A phenylalanine stands exposed midway along a helix of the target, a Bacillaceae protein containing a type I restriction modification DNA specificity domain. Leucines, glutamines and charged residues line the same helix, and an 82-residue helical minibinder lies against them.

Target sequence: MRITKRRGGVKIDEVAIIKVGQNISRIPDDELNNNIFYTFDDLNFDLTHIDDEYVKKNKNSQSDYLTHRGDIVISFVGTKATVITESNQGKLINQNFAKIIIDDSLMDPYYFCYILNEANQIRKQKLMLMQGSTLPKMTPAILKDLHVNLPNLQKQSLIGRAYFNLCKRQYLLKQQSELEEQFFLKLIQKSDVENN

Starting binder sequence: MTMKELNEGIEEAKKLSIEEINEILREVLENDEAMDYLYKNLGPYIYKVGEESTKSPEASEKFSNVLKGAAVQIQKMIKAAQ

Co-folded model of the target and the binder:
Amino acid sequence: MRITKRRGGVKIDEVAIIKVGQNISRIPDDELNNNIFYTFDDLNFDLTHIDDEYVKKNKNSQSDYLTHRGDIVISFVGTKATVITESNQGKLINQNFAKIIIDDSLMDPYYFCYILNEANQIRKQKLMLMQGSTLPKMTPAILKDLHVNLPNLQKQSLIGRAYFNLCKRQYLLKQQSELEEQFFLKLIQKSDVENN
Amino acid sequence: MTMKELNEGIEEAKKLSIEEINEILREVLENDEAMDYLYKNLGPYIYKVGEESTKSPEASEKFSNVLKGAAVQIQKMIKAAQ
Repeated sequence: MRITKRRGGVKIDEVAIIKVGQNISRIPDDELNNNIFYTFDDLNFDLTHIDDEYVKKNKNSQSDYLTHRGDIVISFVGTKATVITESNQGKLINQNFAKIIIDDSLMDPYYFCYILNEANQIRKQKLMLMQGSTLPKMTPAILKDLHVNLPNLQKQSLIGRAYFNLCKRQYLLKQQSELEEQFFLKLIQKSDVENN
Repeated sequence: MTMKELNEGIEEAKKLSIEEINEILREVLENDEAMDYLYKNLGPYIYKVGEESTKSPEASEKFSNVLKGAAVQIQKMIKAAQ
């Protein structure tokens, strides 16, 4: 695939291949019983728990429907993407998800997730596609038609890693705030009903 | 626990990662004897810090630091008892 600079940037279809997950109704019973499904909660975990070792290249996704560390996965429900962490390897993806295989010479895996999740250059396009609709469904066709301007790979890596580390930071701080609340509430409760 | 020991815990907590602090808070919170000790020894001080915690950004930070510092010192006591 050849990338050309033009007004409006490059189409996602020019830099990525989208492999939709398995249709649940077609999964054999033995496979259903022997596998754990990848969930939206798992996606949120991966987005907030970046591994210490960054993935510099999108590993070639295997043709199977299982997650592997470094895979890029998007949820069509909620329109959110992540890079699979070691913790969520070996899970089965269904048709609400897709693996994304990027051209590593043009795109950083973490940057790809940032642009889909947060970038202003994509947000306007999403809004226009969903204008006047109450059915905000991301589809493979819509995803392929999104346009982005790509900085060089070094800048992409910086932005993508900063984004994932921000997500991890915000998650950890929220957990800490909840723990502090529980801690203080327990002290209050002991004062209220103490027998000693 | 003395105020000196609490202050040492506060300074120590400043050197830990968020993840390390969260694990310490979680461990202490789940230990009922540890929470009883904290209530009996520092309860009134901690309630006063809590009462002031919304009055300024510094007071809010003090609230968080006191809880973290206390947890750090209590965790040491838990580990010493094992």

All structures and binding effects described here are computed, and none is measured. The phenylalanine is the target's Phe183; throughout, residues numbered above 82 belong to the target and the rest to the binder. Each mutant is built on the running best, which is at first the starting design.

The first mutant carries N22T and L67I. The binder's Asn22 hydrogen-bonds to the target's Gln176 and to the backbone of Leu172, while Leu67 rests against Glu180. Modeling suggests that the binder loses much of its affinity, and the swaps are dropped. No reliable bound arrangement emerges. Threonine may be too short to replace the amide's hydrogen bonds, although either swap could be responsible.

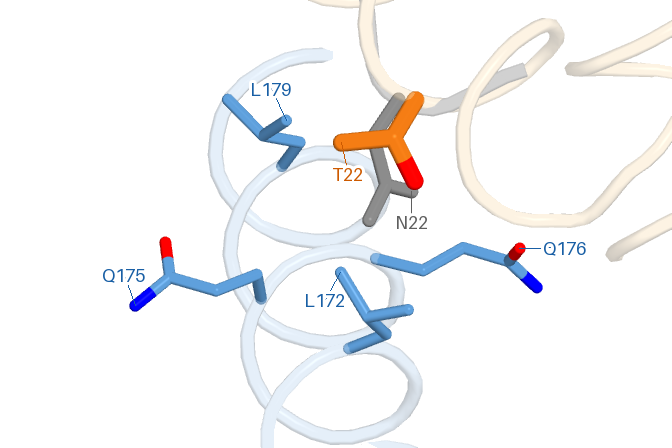
N22T, with the old side chain gray, the new one orange, and target residues Leu172, Gln175, Gln176 and Leu179 blue. Here and below, any dashes link polar atoms that lie close in one sampled model; the text counts only contacts that most of the models share.

Next come K40I, L67V and A71Q. Lys40 only grazes Asn196, Leu67 meets Glu180, and Ala71 touches Phe183. The predicted hold on the target is about the same, so the starting design stays. Val67 and Gln71 both contact Phe183, and Ile40 has no lasting partner. Phe183 also gains Ile46 but loses Leu25 and Val28, so the changes may cancel.

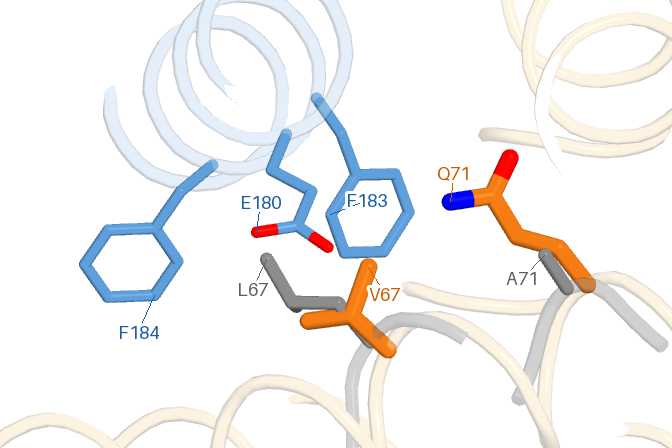
L67V and A71Q beside target residues Glu180, Phe183 and Phe184.

N22Y, R26L and L38Q replace the hydrogen-bonding asparagine, an arginine lying on Leu179, and a leucine touching Phe183 and Leu187. In this binder, the swaps are predicted to reduce binding sharply. The mutant cannot be placed with confidence. Plausibly, tyrosine is too bulky for the asparagine's niche, and glutamine too polar for a hydrophobic patch.

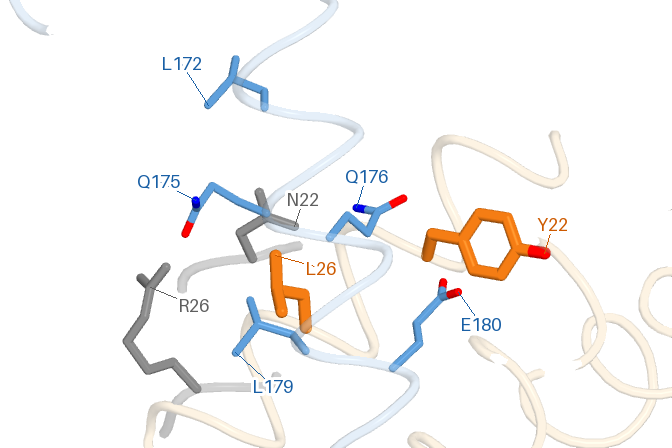
N22Y and R26L, laid onto the earlier design's pose, near target residues Leu172, Gln176 and Leu179.

Another mutant combines N22S and L67V with Y39T, which removes a ring lying along Lys190, Ser191 and Glu194. These swaps are expected to leave a far weaker binder. Its position on the target is uncertain. Because Val67 is tolerated in an earlier combination, suspicion falls on the shortened side chains at 22 and 39.

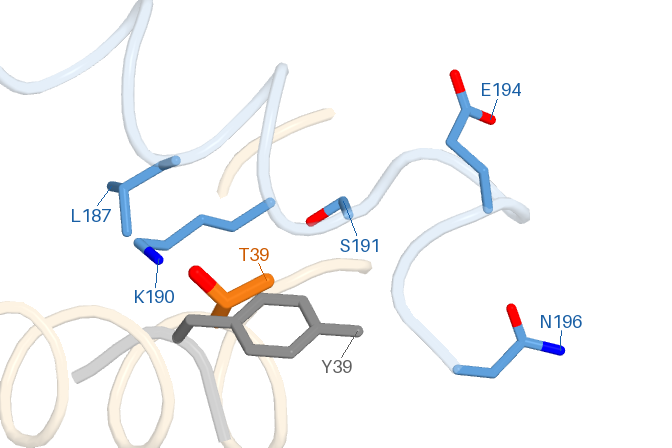
Y39T with target residues Leu187, Lys190, Ser191 and Glu194.

N22Y now appears with V28W and L29T. Val28 touches Phe183, and Leu29 spans Gln182, Phe183 and Lys186. Modeling indicates a large loss of affinity, with no well-defined complex. Every mutant so far that lacks Asn22 fares badly, which suggests that its hydrogen bonds help align the binder, though none changes it alone.

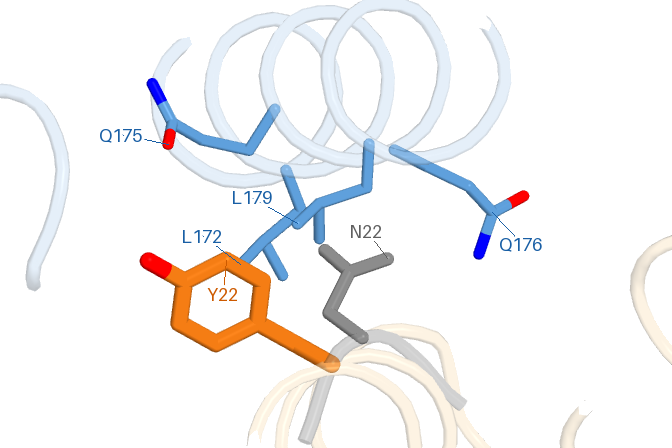
N22Y, laid onto the earlier design's pose, among target residues Leu172, Gln175, Gln176 and Leu179.

F63V and L67E alter the binder's fifth helix, where Phe63 meets Phe184 and Leu67 meets Glu180. The computed hold is tighter, and this mutant becomes the running best. Val63 only brushes Phe184, while Glu67 lies against Glu180, Phe183 and Phe184. Neighboring glutamates should repel, so charge does not explain the gain. Perhaps the smaller valine lets the methylene groups of Glu67 settle against the target's rings.

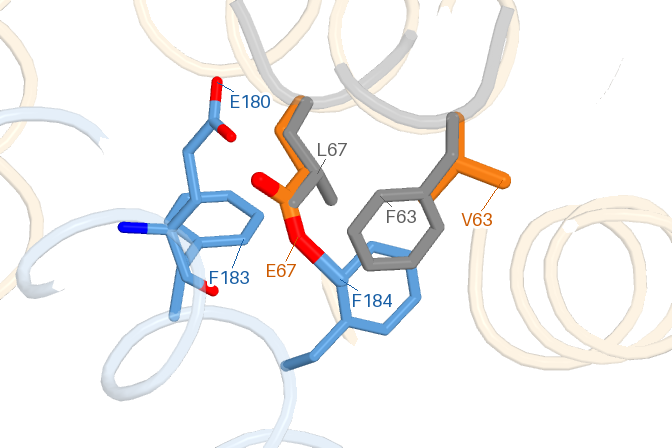
L67E and F63V facing target residues Glu180, Phe183 and Phe184.

The next swaps are Y47F, E67V and K68E. In the running best, Tyr47 hydrogen-bonds to Ser191, Glu67 reaches both phenylalanines, and Lys68 bonds to Gln176 and forms a salt bridge with Glu180. Together the swaps reduce predicted binding and are set aside. Phe47 makes broad hydrophobic contact, but Val67 misses Phe184, Glu68 puts negative charge beside Glu180, and Asn22 loses its bond to Gln176. Turning an attraction into a repulsion probably contributes.

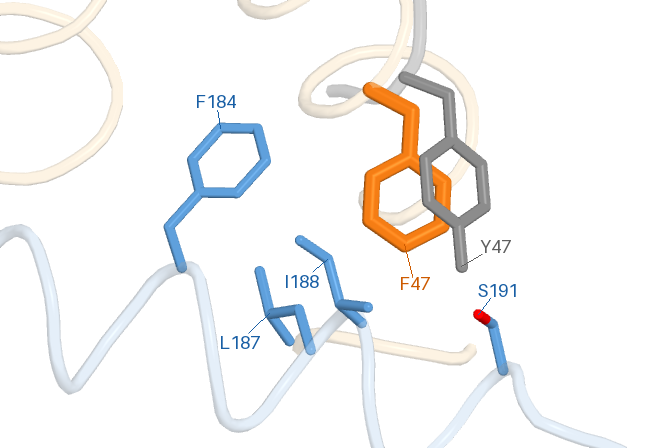
Y47F with target residues Phe184, Leu187, Ile188 and Ser191.

I18V and N22L act at one end of the site, where Ile18 nestles against Leu172 and Leu173 and Asn22 makes its hydrogen bonds. The pair is expected to give a much weaker binder. No convincing docked structure results. Leucine is close to asparagine in size but its side chain cannot hydrogen-bond, and valine has less reach than isoleucine; either could matter.

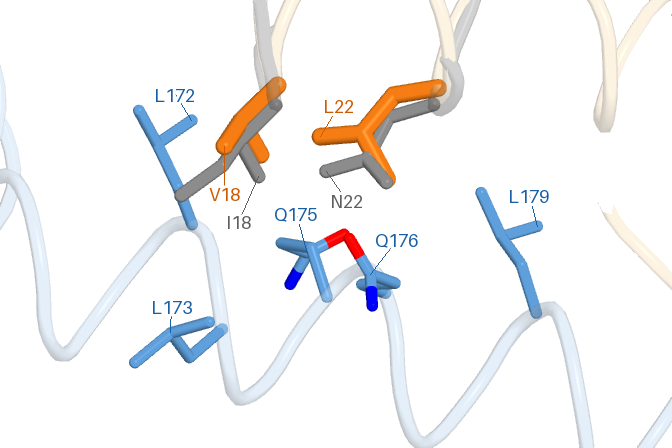
N22L and I18V near target residues Leu172, Leu173, Gln176 and Leu179.

I18L, S64Y and K68R change that same isoleucine and the serine and lysine that make polar contacts with Glu180. Modeling suggests that affinity falls steeply. The binding geometry is left unresolved. I18L and K68R look conservative, whereas tyrosine needs far more room than Ser64, but their effects cannot be separated.

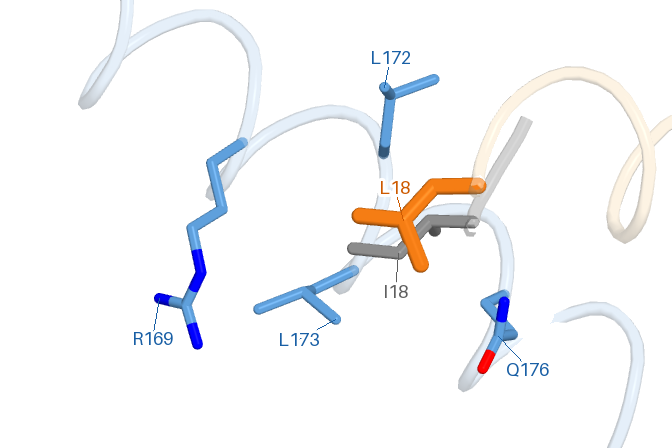
I18L with target residues Arg169, Leu172, Leu173 and Gln176.

I18Y and S64R again replace the isoleucine on the target's leucine pair and the serine that hydrogen-bonds to Glu180. The predicted hold is far looser, and there is no trustworthy complex to inspect. Arginine could in principle pair with Glu180, but both new side chains may be too large for their places.

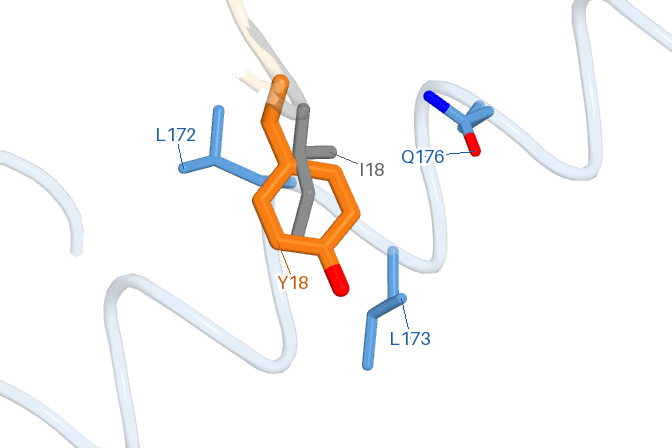
I18Y beside target residues Leu172, Leu173 and Gln176.

In the mutant with I18K, M35R and E67Q, the replaced methionine stretches across Phe183, Lys186, Leu187 and Lys190; Ile18 and Glu67 cover the leucine and phenylalanine pairs, respectively. The swaps greatly reduce modeled binding. The binder finds no clear seat, possibly because positive charges now face hydrophobic surface and, at position 35, the target's lysines.

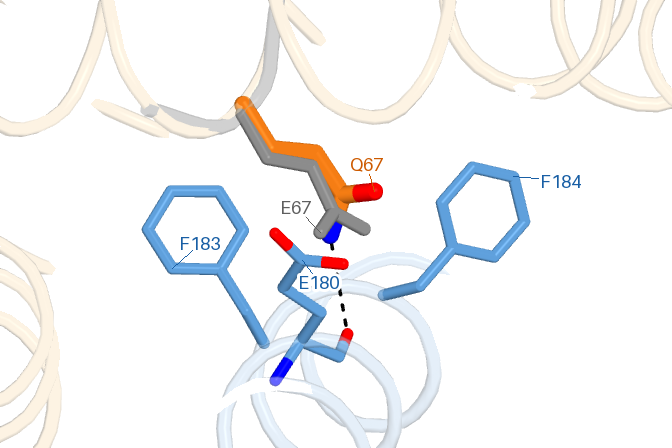
E67Q with target residues Glu180, Phe183 and Phe184.

M35Q and E67K exchange that broadly contacting methionine and the glutamate beside Glu180. They are expected to leave a weaker binder, and neither is kept. Gln35 touches only Lys186, the salt bridge from Asp32 to Lys190 disappears, and Lys67 loses Phe183. Despite its opposite charge, Lys67 forms no salt bridge with Glu180, so little seems to repay the lost packing.

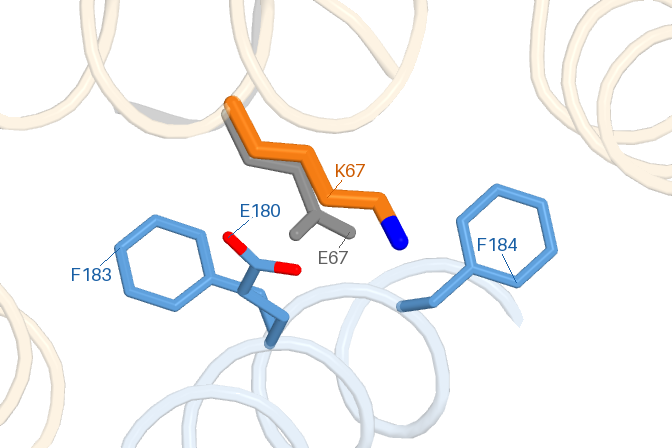
E67K facing target residues Glu180, Phe183 and Phe184.

L38V, a single swap, shortens a side chain in the binder's third helix that touches Phe183 and Leu187. Modeling suggests that the binder gains affinity, and Val38 joins the running best. Valine keeps both partners; elsewhere, Arg26 gains a hydrogen bond to Gln175 and Leu25 leaves Phe183. The smaller residue may let the helices settle more favorably.

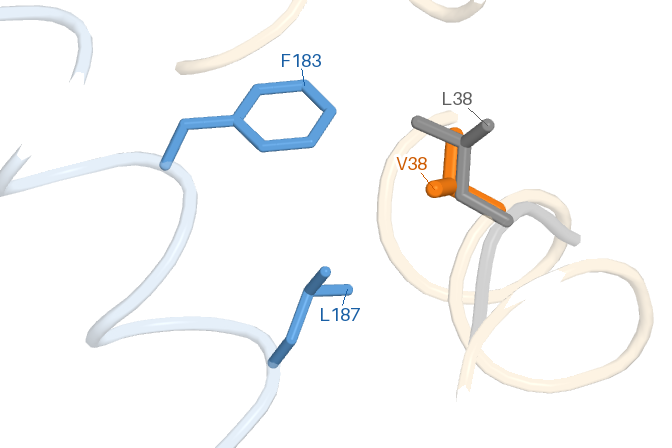
L38V beside target residues Phe183 and Leu187.

V63F restores the original phenylalanine where Val63 now has no stable contact with the target. The computed hold is looser, so valine stays. Phe63 reaches Phe184, but Glu67 loses its contact with that ring. The two binder residues may compete for space, which supports a role for F63V in the earlier gain.

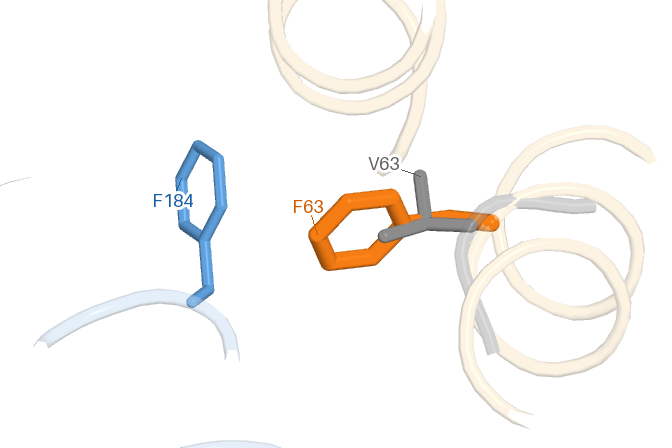
V63F with target residue Phe184.

L29Y and Y47K come next. Leu29 lies against Leu179, Gln182 and Phe183, while Tyr47 touches Phe184 and Ile188 and hydrogen-bonds to Ser191 and the Leu187 backbone. The swaps do not appreciably alter predicted binding, and the running best stands. Tyr29 rests on Gln182 and Lys186, and Lys47 keeps only the bond to Ser191. The contacts do not explain why the lost packing costs so little.

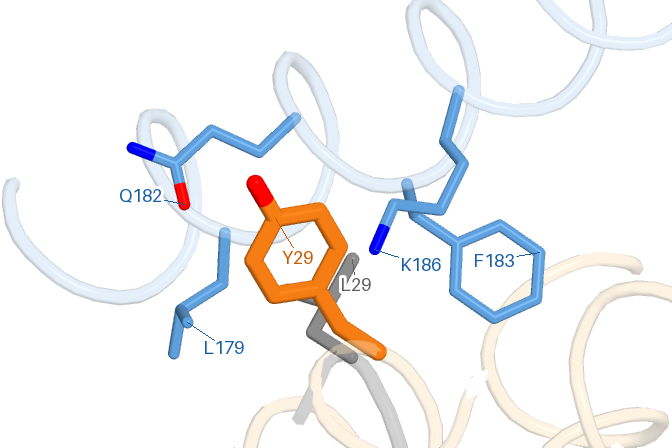
L29Y among target residues Leu179, Gln182, Phe183 and Lys186.

L25Y, Y47I and I74L fall on separate helices. Leu25 touches Leu179, Tyr47 sits by Ile188 and Ser191, and Ile74 has no consistent target partner. The combination is expected to make a stronger binder and becomes the running best. Tyr25 lies across Leu179, Glu180 and Phe183 and hydrogen-bonds to Glu180, while Ile47 still touches Ile188 and Ser191. Leu74, Val28, Ala70 and Ala71 all meet Phe183, although Val38 leaves it. Fuller burial of that ring is a likely reason, but no single swap can be credited.

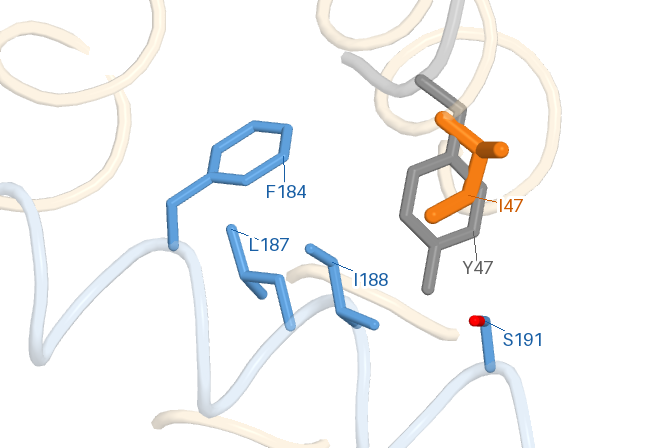
Y47I with target residues Phe184, Leu187, Ile188 and Ser191.

P57K replaces a proline in the fifth helix that makes no persistent contact with the target. Modeling suggests that the binder loses affinity, so proline is retained. Lys57 also stays off the target, and the gains elsewhere, a Leu29 backbone bond to Lys186 and a Lys68 salt bridge with Glu180, do not account for the loss. Proline may help shape the start of its helix.

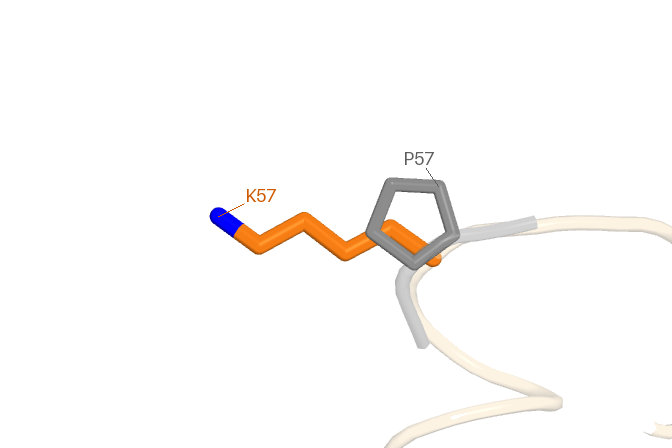
P57K, with no target residue close enough to be drawn.

I18R and E67L replace the isoleucine on Leu172 and Leu173 and the glutamate on Glu180, Phe183 and Phe184. The predicted hold is much looser. Arg18 still touches both leucines and hydrogen-bonds to Gln176, but Asn22 loses its own bond to that glutamine, and Leu67 misses Phe184. Arginine may be competing for the asparagine's partner, though the swap at 67 could share the cost.

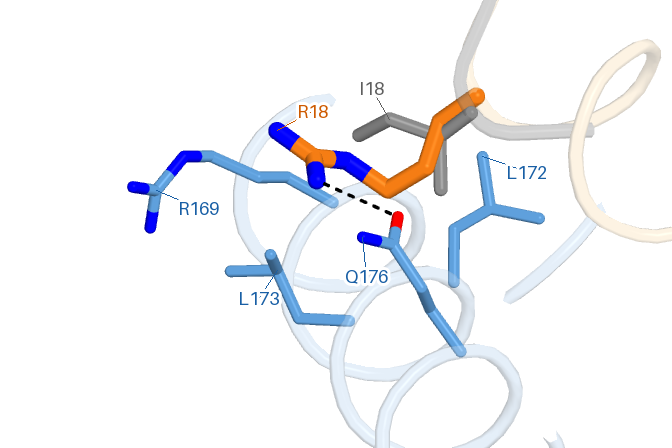
I18R near target residues Arg169, Leu172, Leu173 and Gln176.

The best design overall carries L25Y, L38V, Y47I, F63V, L67E and I74L, and is predicted to bind far better than the start, with a confidently modeled interface.

Final binder sequence: MTMKELNEGIEEAKKLSIEEINEIYREVLENDEAMDYVYKNLGPYIIKVGEESTKSPEASEKVSNVEKGAAVQLQKMIKAAQ

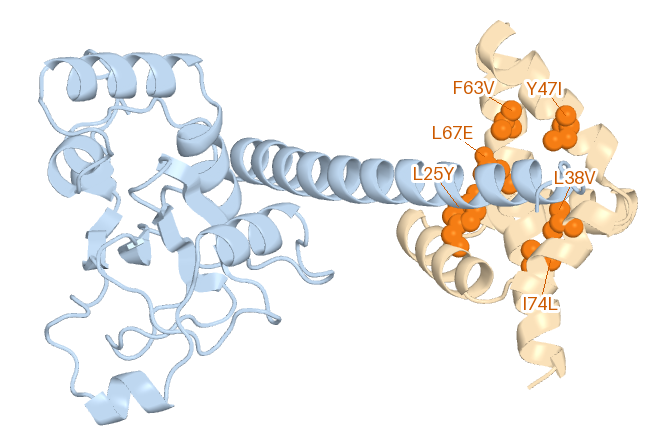
The whole final complex, with the target pale blue, the binder pale orange, and side chains that differ from the start as orange spheres.

For this target, the predictions favor a largely hydrophobic cradle around Phe183, built from the binder's Tyr25, Val28, Leu29, Met35, Ala70, Ala71 and Leu74. They prefer valine to the larger original residues at 38 and 63, and the best designs have Glu67 reaching both target phenylalanines despite the nearby Glu180, which takes hydrogen bonds from Tyr25 and Ser64. At one end of the site they favor Ile18 against the leucine pair and Asn22 bonded to Gln176 and the Leu172 backbone. Every mutant that changes either fares far worse, although always alongside other swaps. At the opposite end, Asp32 and Asp36 pair with Lys190, and position 47 appears to accept varied side chains. The predictions disfavor phenylalanine at 63 and lysine in place of Pro57 and, less certainly, polar or charged residues at 35, bulk at 64 and negative charge at 68.